The target was a TetR/AcrR family transcriptional regulator C-terminal domain-containing protein from Glutamicibacter.

Target sequence: MARPSSPLITREAIAEAAIGLIDRAGDFSMPKLAGALGVRQSSLYNHVNGREGVIELVRTRCIEDLVVPNYRELPWREALRALIQAYWRSLAAHPNLVPLLIRQTVSSEVVIDYYARIIEVLLRAGLGEERAVHMLSVIDDFVLGAALDVGSPEVAWSINAERYPRFARALQLMPNREARASDAFGFGLDLILDGLARHLPAPSERTH

Starting minibinder sequence: YSPIFLAGVKKSFEEKYSKAQEDLAKLLKIKANGGDFSKEQKRAVQLEINAVKAKMKRLEEAYAEYL

Predicted structure:
């Protein structure tokens, strides 16, 4: 029994190694990924179609292990909050992923299913199909931007306090970078959900 | 958070965590029985163990956010 008949590295190990490289350097290359895994590049190509395939594995890893309640058992507002918060927390742990994810078409079936769940909730809430797609885009842009913000500079705005005294005082109320990003995400999500509620159709009872 | 919401979170966590525990147990058995593995195969098994342990830690941290 010299060795197994198939490779032992898995798509999960590839995704974790890629995330590690991206966290440290903001990007990866196939040679560096193979080096980090201690395998030949040919072993990687047994699992993925190059760089784009690796980015889809990373996207899958960010979504597949979310801890969320069954969205079908919740009112639409709580269901959206659960789905959106979990996704944001996952990306917020790795803000350097965001620039790589935003430039590539989503094709992972796991990730497509996540977006399909959001669409299902939006339709259930009473939004028409066209507006559901618009809202999905708004939500996705918000989550990606909010996750990227976690990696922003500790000082977000360098301002002249003498010229902008109210702005300077407002900025002194902001907490450290992580709490700032989390507070802004929570506030923004509340605004999105409140705005959505006001754009839903009234109950279907038409009286004259 | 409502009781129904928290019960759903707990169920989601327990299902995923139990699967990860099973996966880890299988990998540890493979490692224990892998005396004849090549260097590359031993490293691959260890990388997979590390990935499952990292997943378990992520699941614990995600669940803790609701507590």
């Amino acid at each position: 029994m010299a060795r197994p008949s198939s490779p032992l590295i898995t798509r999960e190990a590839i995704a974790e190694a890629a995330i590690g490289l991206i966290d440290r350097a903001g990007d990866f290359s196939m040679p560096k990924l193979a080096g980090a895994l201690g395998v030949r590049q040919s072993s990687l190509y047994n699992h993925v179609n190059g760089r784009e395939g690796v980015i889809e594995l990373v996207r899958t890893r960010c979504i597949e292990d979310l801890v969320v309640p069954n969205y079908r058992e919740l009112p639409w507002r709580e269901a959206l909050r659960a789905l959106i918060q979990a996704y944001w927390r996952s990306l917020a742990a790795h803000p350097n992923l965001v620039p790589l994810l935003i430039r590539q078409t989503v094709s992972s079936e796991v990730v497509i299913d996540y977006y399909a769940r959001i669409i299902e909730v939006l339709l259930r809430a009473g939004l028409g199909e066209e507006r559901a797609v618009h809202m999905l885009s708004v939500i996705d842009d918000f989550v990606l931007g909010a996750a990227l913000d976690v990696g922003s500079p500790e000082v977000a705005w360098s301002i002249n306090a003498e010229r902008y005294p109210r702005f300077a005082r407002a900025l002194q109320l902001m907490p450290n970078r992580e709490a700032r990003a989390s507070d802004a995400f929570g506030f923004g999500l509340d605004l999105i959900l409140d705005g959505l509620a006001r754009h839903l159709p009234a109950p279907s009872e038409r009286t004259h | 958070y409502s009781p129904i919401f928290l019960a759903g979170v707990k169920k989601s966590f327990e299902e995923k965590y139990s699967k990860a525990q099973e996966d880890l147990a299988k990998l540890l058995k493979i490692k224990a029985n892998g005396g004849d593995f090549s260097k590359e195969q031993k490293r691959a098994v260890q990388l997979e163990i590390n990935a499952v342990k990292a997943k378990m830690k992520r699941l614990e941290e995600a669940y803790a956010e609701y507590l």

Every structure and binding outcome described here was predicted computationally, and none was measured.

## Design 1: S12M, D36E, A44T, K55R

With S12M, D36E, A44T and K55R, the binder underperformed the starting sequence by a wide margin in silico. Originally, binder S12 hydrogen-bonded to the backbone of target V68, A44 rested on target L8, and K55 formed salt bridges with target E12 and D65, while D36 had no stable partner. The variant could not be placed reliably. Larger side chains may have crowded the interface, but no single change could be blamed.

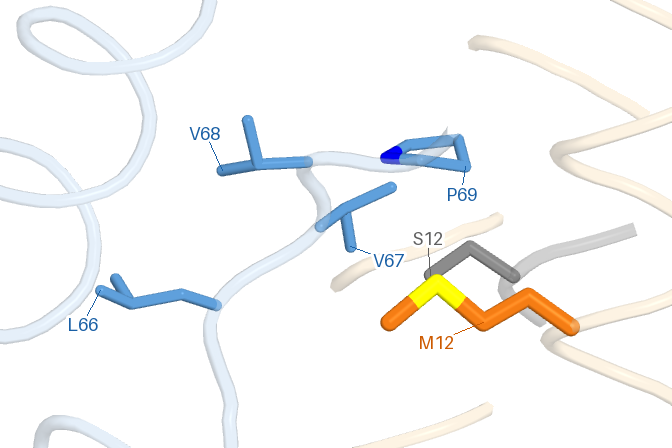
Binder change S12M is shown with the old side chain in gray, the new one in orange, and target L66, V67, V68 and P69 in blue. In every panel, a dashed line is a polar contact in that particular model; the description keeps to bonds found in a majority of the models.

## Design 2: F5A, S12F, E48D, E65Q

The combination of F5A, S12F, E48D and E65Q was predicted to weaken binding greatly. In the starting binder, F5 covered target P69, L74 and A82, E48 hydrogen-bonded to target T10, and E65 lay against target R89. No dependable binding arrangement emerged. Stripping the side chain from a hydrophobic patch and forcing a ring into the space of binder S12 were both plausible causes.

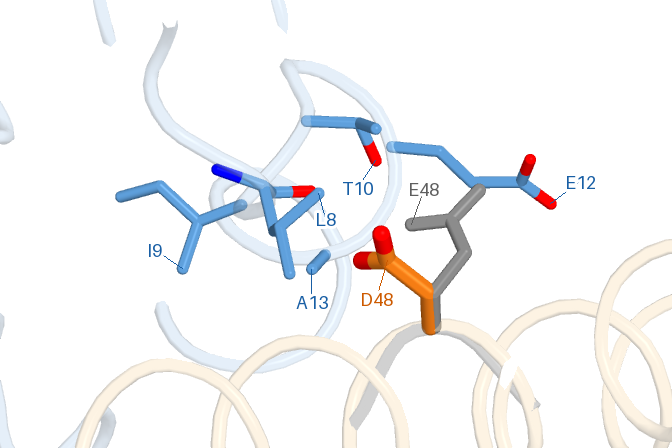
Binder change E48D is shown near target L8, I9, T10 and E12, with the variant superimposed on the earlier pose.

## Design 3: I4A, S12D, R43K, E48N

A design carrying I4A, S12D, R43K and E48N came out ahead in the prediction and became the running best. Binder E48 had hydrogen-bonded to target T10, but sat near the like charge of target E12. N48 kept that bond, added bonds to the backbone of target L8 and T10, and contacted target I9. A neutral amide can both donate and accept hydrogen bonds, which probably suited this loop.

Binder K43 retained the bond to the backbone of target A36 but lost the one to L37. D12 lay against target P69 instead of V67 and V68, and position 4 remained without a stable contact. Elsewhere, binder E65 gained a salt bridge with target R89, while F5 left target P69 and A82. All four changes were carried forward, their separate contributions unresolved.

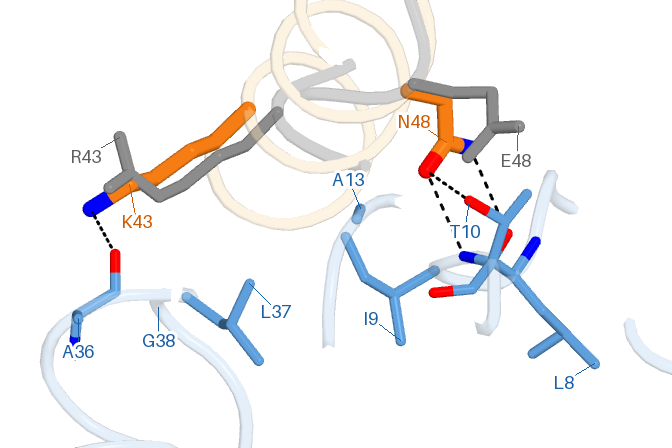
Binder changes E48N and R43K are shown with target L8, I9, T10, A36, L37 and G38.

## Design 4: Y1M, Q41M, V45S, L59Y

Predicted affinity was essentially unchanged by Y1M, Q41M, V45S and L59Y, so design 3 remained the running best. Binder M41 traded a hydrogen bond with target S6 for packing against target P4 and P7. M1 lost target L74, S45 only grazed target P7, and Y59 met target D65 as leucine had. Small gains and losses may have cancelled.

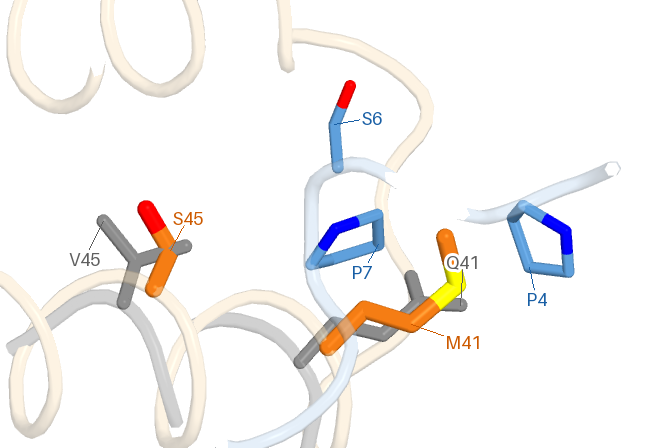
Binder changes Q41M and V45S are shown beside target P4, S6 and P7.

## Design 5: D12Q, A54T

Introducing D12Q and A54T lowered predicted affinity. Binder D12 had rested against target P69, whereas Q12 scarcely contacted it. Position 54 only brushed target E16 before and after. The longer glutamine may have fitted poorly beside the target loop, although the two changes were not separated.

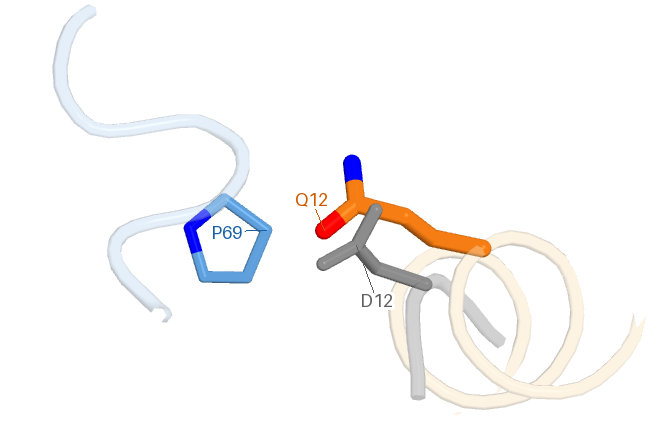
Binder change D12Q is shown beside target P69.

## Design 6: F37I, N48D

The pair F37I and N48D came out far behind the running best in the prediction. Binder F37 had covered target S6 and P7, but isoleucine made no lasting contact. D48 kept its hydrogen bonds with target T10 while losing the bond to the backbone of target L8 and the contact with I9. Aspartate lacks the amide hydrogens that asparagine can donate to a backbone carbonyl, which could explain the missing bond. Either change may have driven the decline.

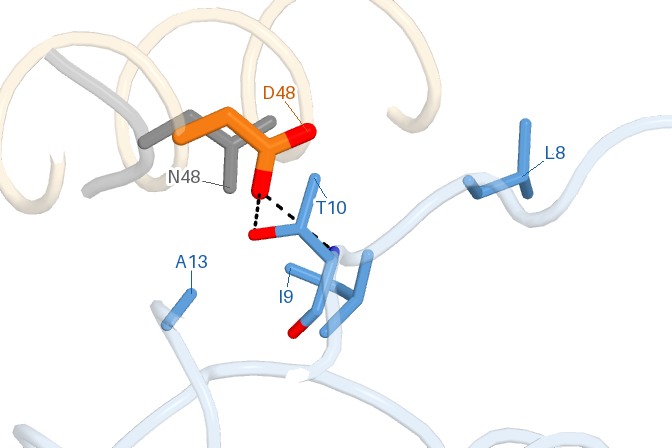
Binder change N48D is shown with target L8, I9, T10 and A13.

## Design 7: K55L, L59I

Together, K55L and L59I were predicted to weaken binding severely. Both original binder residues touched target D65, and K55 also formed a salt bridge with it. The variant had no reliable placement. Leucine cannot pair with an acid, making the lost charge a likely cause, though the branching of isoleucine could also have disturbed the helix.

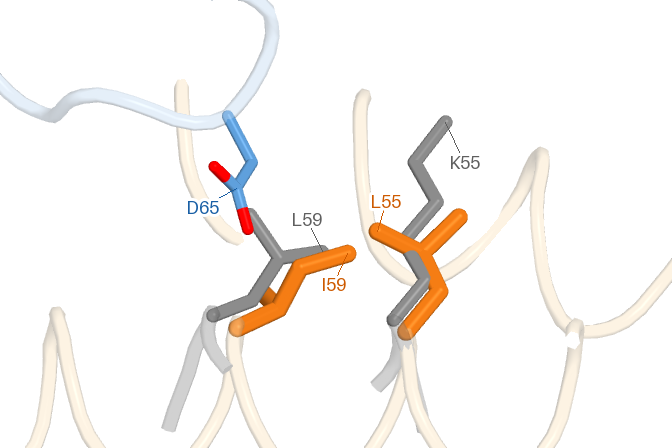
Binder changes K55L and L59I are shown around target D65.

## Design 8: V9L, A44I, N48Y, A54R

The design with V9L, A44I, N48Y and A54R greatly underperformed in silico. Binder V9, A44 and A54 had only skimmed target N70, I9 and E16, respectively, whereas N48 had been hydrogen-bonded to target L8 and T10. The new complex was too uncertain to interpret. Every change added bulk, and tyrosine was unlikely to reproduce the bonding of a compact amide.

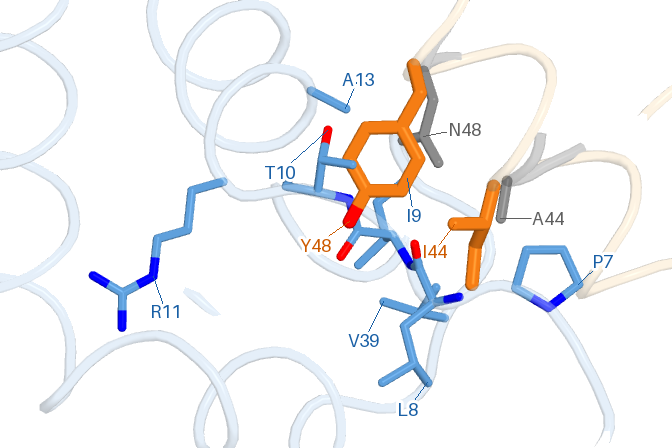
Binder changes N48Y and A44I are shown near target P7, L8, I9 and T10, with the variant superimposed on the earlier pose.

## Design 9: E40Q, Q41E

With E40Q and Q41E, predicted affinity was higher than for design 3, and both changes entered the running best. Binder E41 preserved the hydrogen bond to target S6, packed against target P7 and formed a salt bridge with target R3. Position 40 remained at the fringe of target G38. Moving the negative charge along by one residue thus gave it a partner, a plausible source of the gain even though binder R58 lost its salt bridge with target D65.

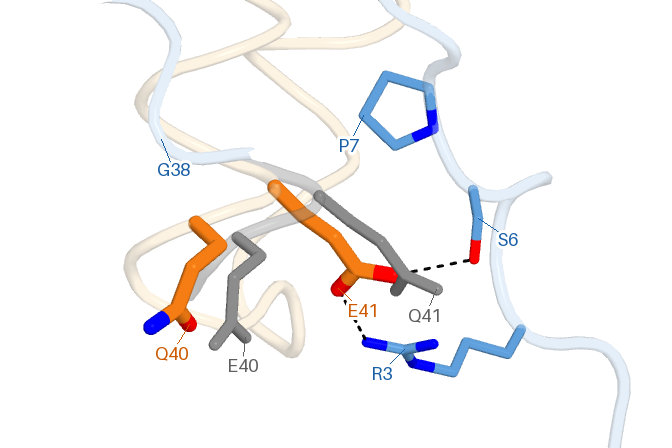
Binder changes Q41E and E40Q are shown with target R3, S6, P7 and G38.

## Design 10: N48Q, L59Q

The changes N48Q and L59Q put the design behind the new running best in the prediction. Binder Q48 still touched target T10 but lost the hydrogen bonds to target L8 and T10. Q59 hydrogen-bonded to target D65, where leucine had packed. The binder also shifted, moving its F5 from target N70 toward P69, E78 and A82. Since glutamine carries the same amide as asparagine, the lost bonds suggested that length mattered at position 48.

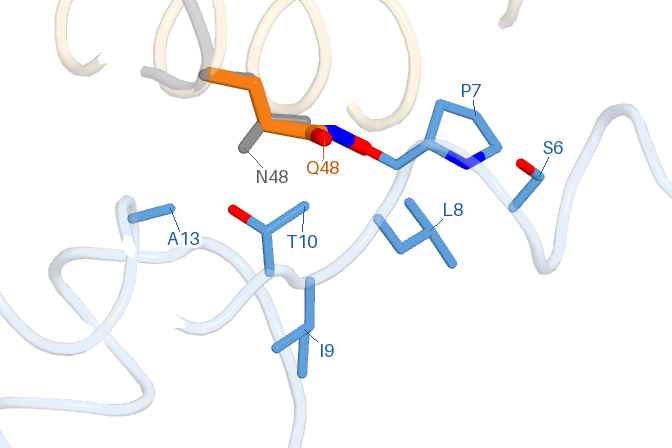
Binder change N48Q is shown along target S6, P7, L8, I9 and T10.

## Design 11: F5Q, L47M

A design combining F5Q and L47M drew level with the running best in silico and was not retained. Binder Q5 stayed against target N70, but exchanged a backbone hydrogen bond there and contact with target L74 for a bond to target E73. M47 kept target L37 and lost I9. The new polar bond and small adjustments elsewhere may have offset the reduced hydrophobic contact.

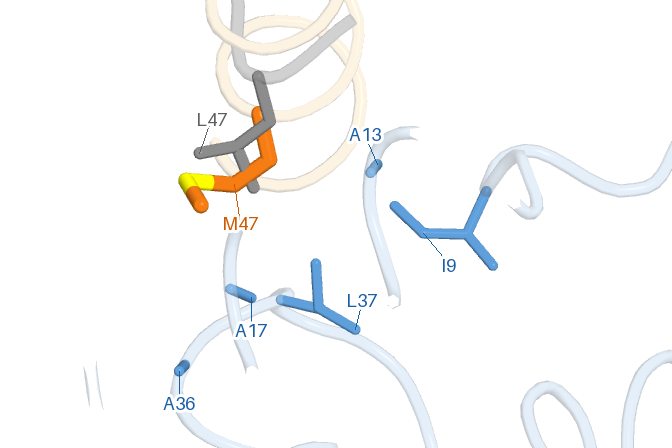
Binder change L47M is shown among target I9, A13, A17, A36 and L37.

## Design 12: F5M

The single change F5M was predicted to strengthen binding relative to design 9 and was carried forward. Binder F5 had lain against target N70 and L74, whereas M5 settled among target P69, L74, E78 and A82. Nearby, binder V9 gained contact with target P69, D12 moved from target P69 to bond with the backbone of V68, and Y1 left target L74. Here the gain belonged to one change. Flexible, nonpolar methionine probably fitted the patch better than a rigid ring and let the helix seat more favorably.

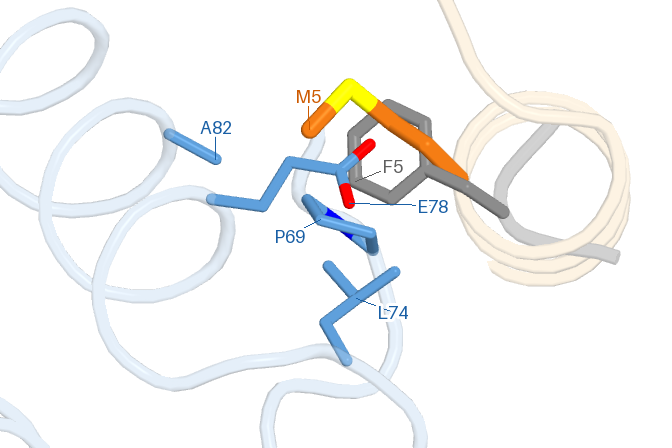
Binder change F5M is shown with target P69, L74, E78 and A82, with the old binder superimposed on the new pose.

## Design 13: F37E, L47V, R58N, Y66L

Predicted affinity was far lower after F37E, L47V, R58N and Y66L. Binder R58 had formed salt bridges with target E16 and D65, despite the nearby positive charge of target R61. The shorter, neutral N58 engaged only target D65. E37 lost target P7, and V47 withdrew from target I9 and hardly reached L37, although L66 packed against target V67. Losses of charge pairing and hydrophobic contact probably combined.

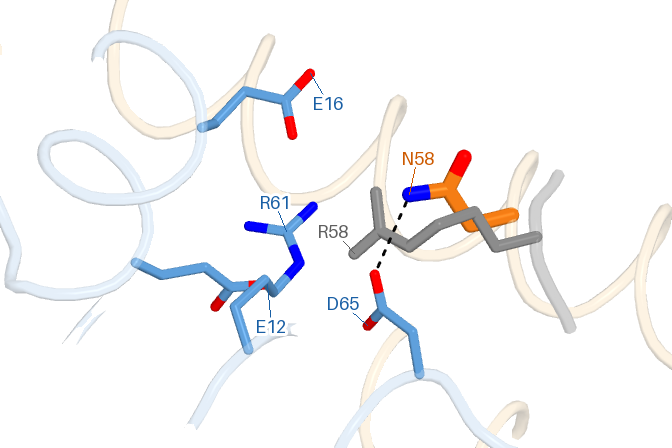
Binder change R58N is shown with target E12, E16, R61 and D65.

## Design 14: V52I, L59Q

The changes V52I and L59Q made little difference to predicted affinity, leaving design 12 as the running best. Binder I52 contacted target E12 more fully than valine had, and Q59 again replaced packing with a hydrogen bond to target D65. This tolerance of L59Q pointed to N48Q as the likelier liability in design 10.

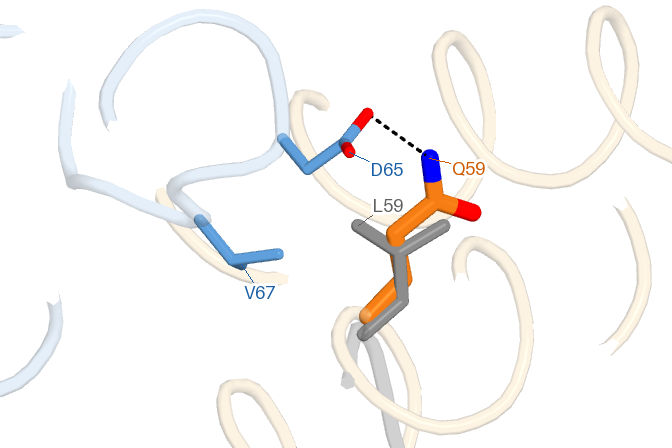
Binder change L59Q is shown beside target D65 and V67.

## Design 15: D12N

On its own, D12N performed about as well as the running best in silico and was not adopted. Both binder side chains lay against target V68 and hydrogen-bonded to its backbone, so charge appeared dispensable here. New bonds from binder K16 and Y66 to the backbone of target E64 and V67, respectively, brought no evident advantage.

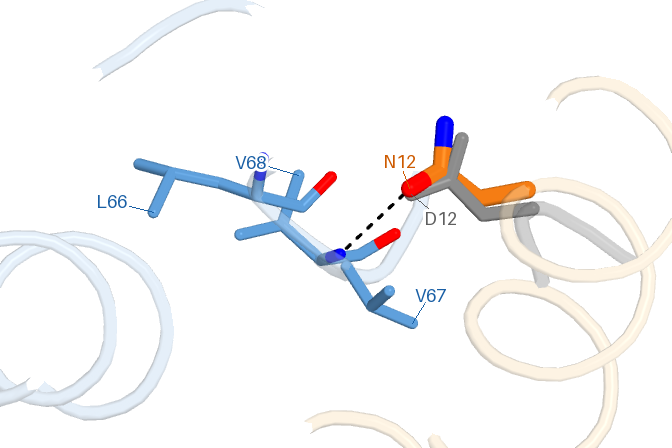
Binder change D12N is shown with target L66, V67 and V68.

## Design 16: K55R, R58W

The design bearing K55R and R58W fell far behind in the prediction. Both original binder residues had formed salt bridges with target D65, and R58 also with target E16. The variant found no trustworthy placement. Bulky, uncharged tryptophan probably suited this acidic surface poorly, but K55R, also present in design 1, could have contributed despite keeping its charge.

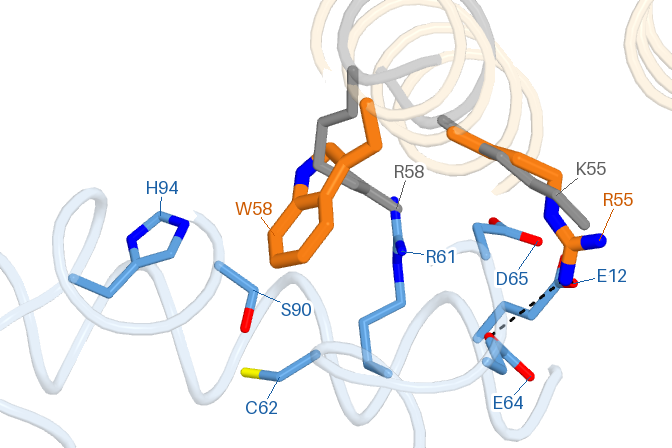
Binder changes R58W and K55R are shown near target E12, R61, E64 and D65.

## What the predictions favored

Design 12 was the best overall and far outperformed the starting binder in silico. It carried I4A, F5M, S12D, E40Q, Q41E, R43K and E48N.

Final sequence: YSPAMLAGVKKDFEEKYSKAQEDLAKLLKIKANGGDFSKQEKKAVQLNINAVKAKMKRLEEAYAEYL

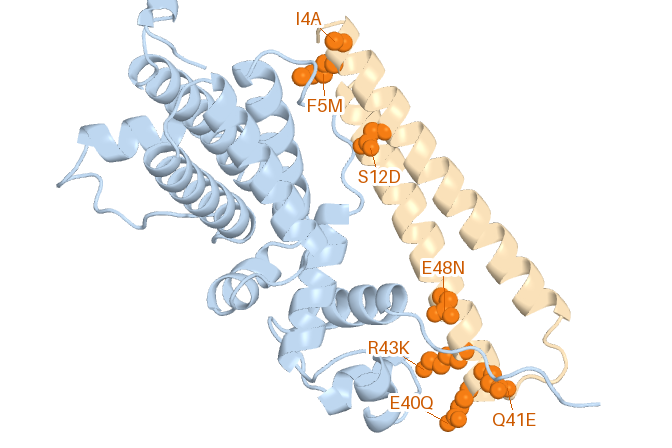
The final complex is shown with the target in pale blue, the binder in pale orange, and side chains that differ from the start as orange spheres.

On the binder's first helix, the predictions favored methionine at position 5, against target P69, L74, E78 and A82, the only gain traced to a single change. Position 12 appeared to need a short polar side chain beside the backbone of target V68. Aspartate and asparagine served similarly, while designs with glutamine, methionine or phenylalanine there fell behind.

Toward the target's N-terminus, they favored binder N48 for hydrogen bonding with target L8 and T10, F37 for covering target P7, and E41, introduced with Q40, near target R3 and S6. A sizeable nonpolar residue at position 47, leucine or methionine, maintained contact with target L37. Further along the second helix, the preferred design paired binder K55 and R58 with the acidic surface around target E16 and D65, and binder E65 with target R89. Position 59 was more permissive, accepting tyrosine or glutamine.

The predictions argued against replacing binder F37, N48, K55 or R58, and against adding bulk at positions 12 and 44. These cautions came from designs with several changes at once, so each remained an inference.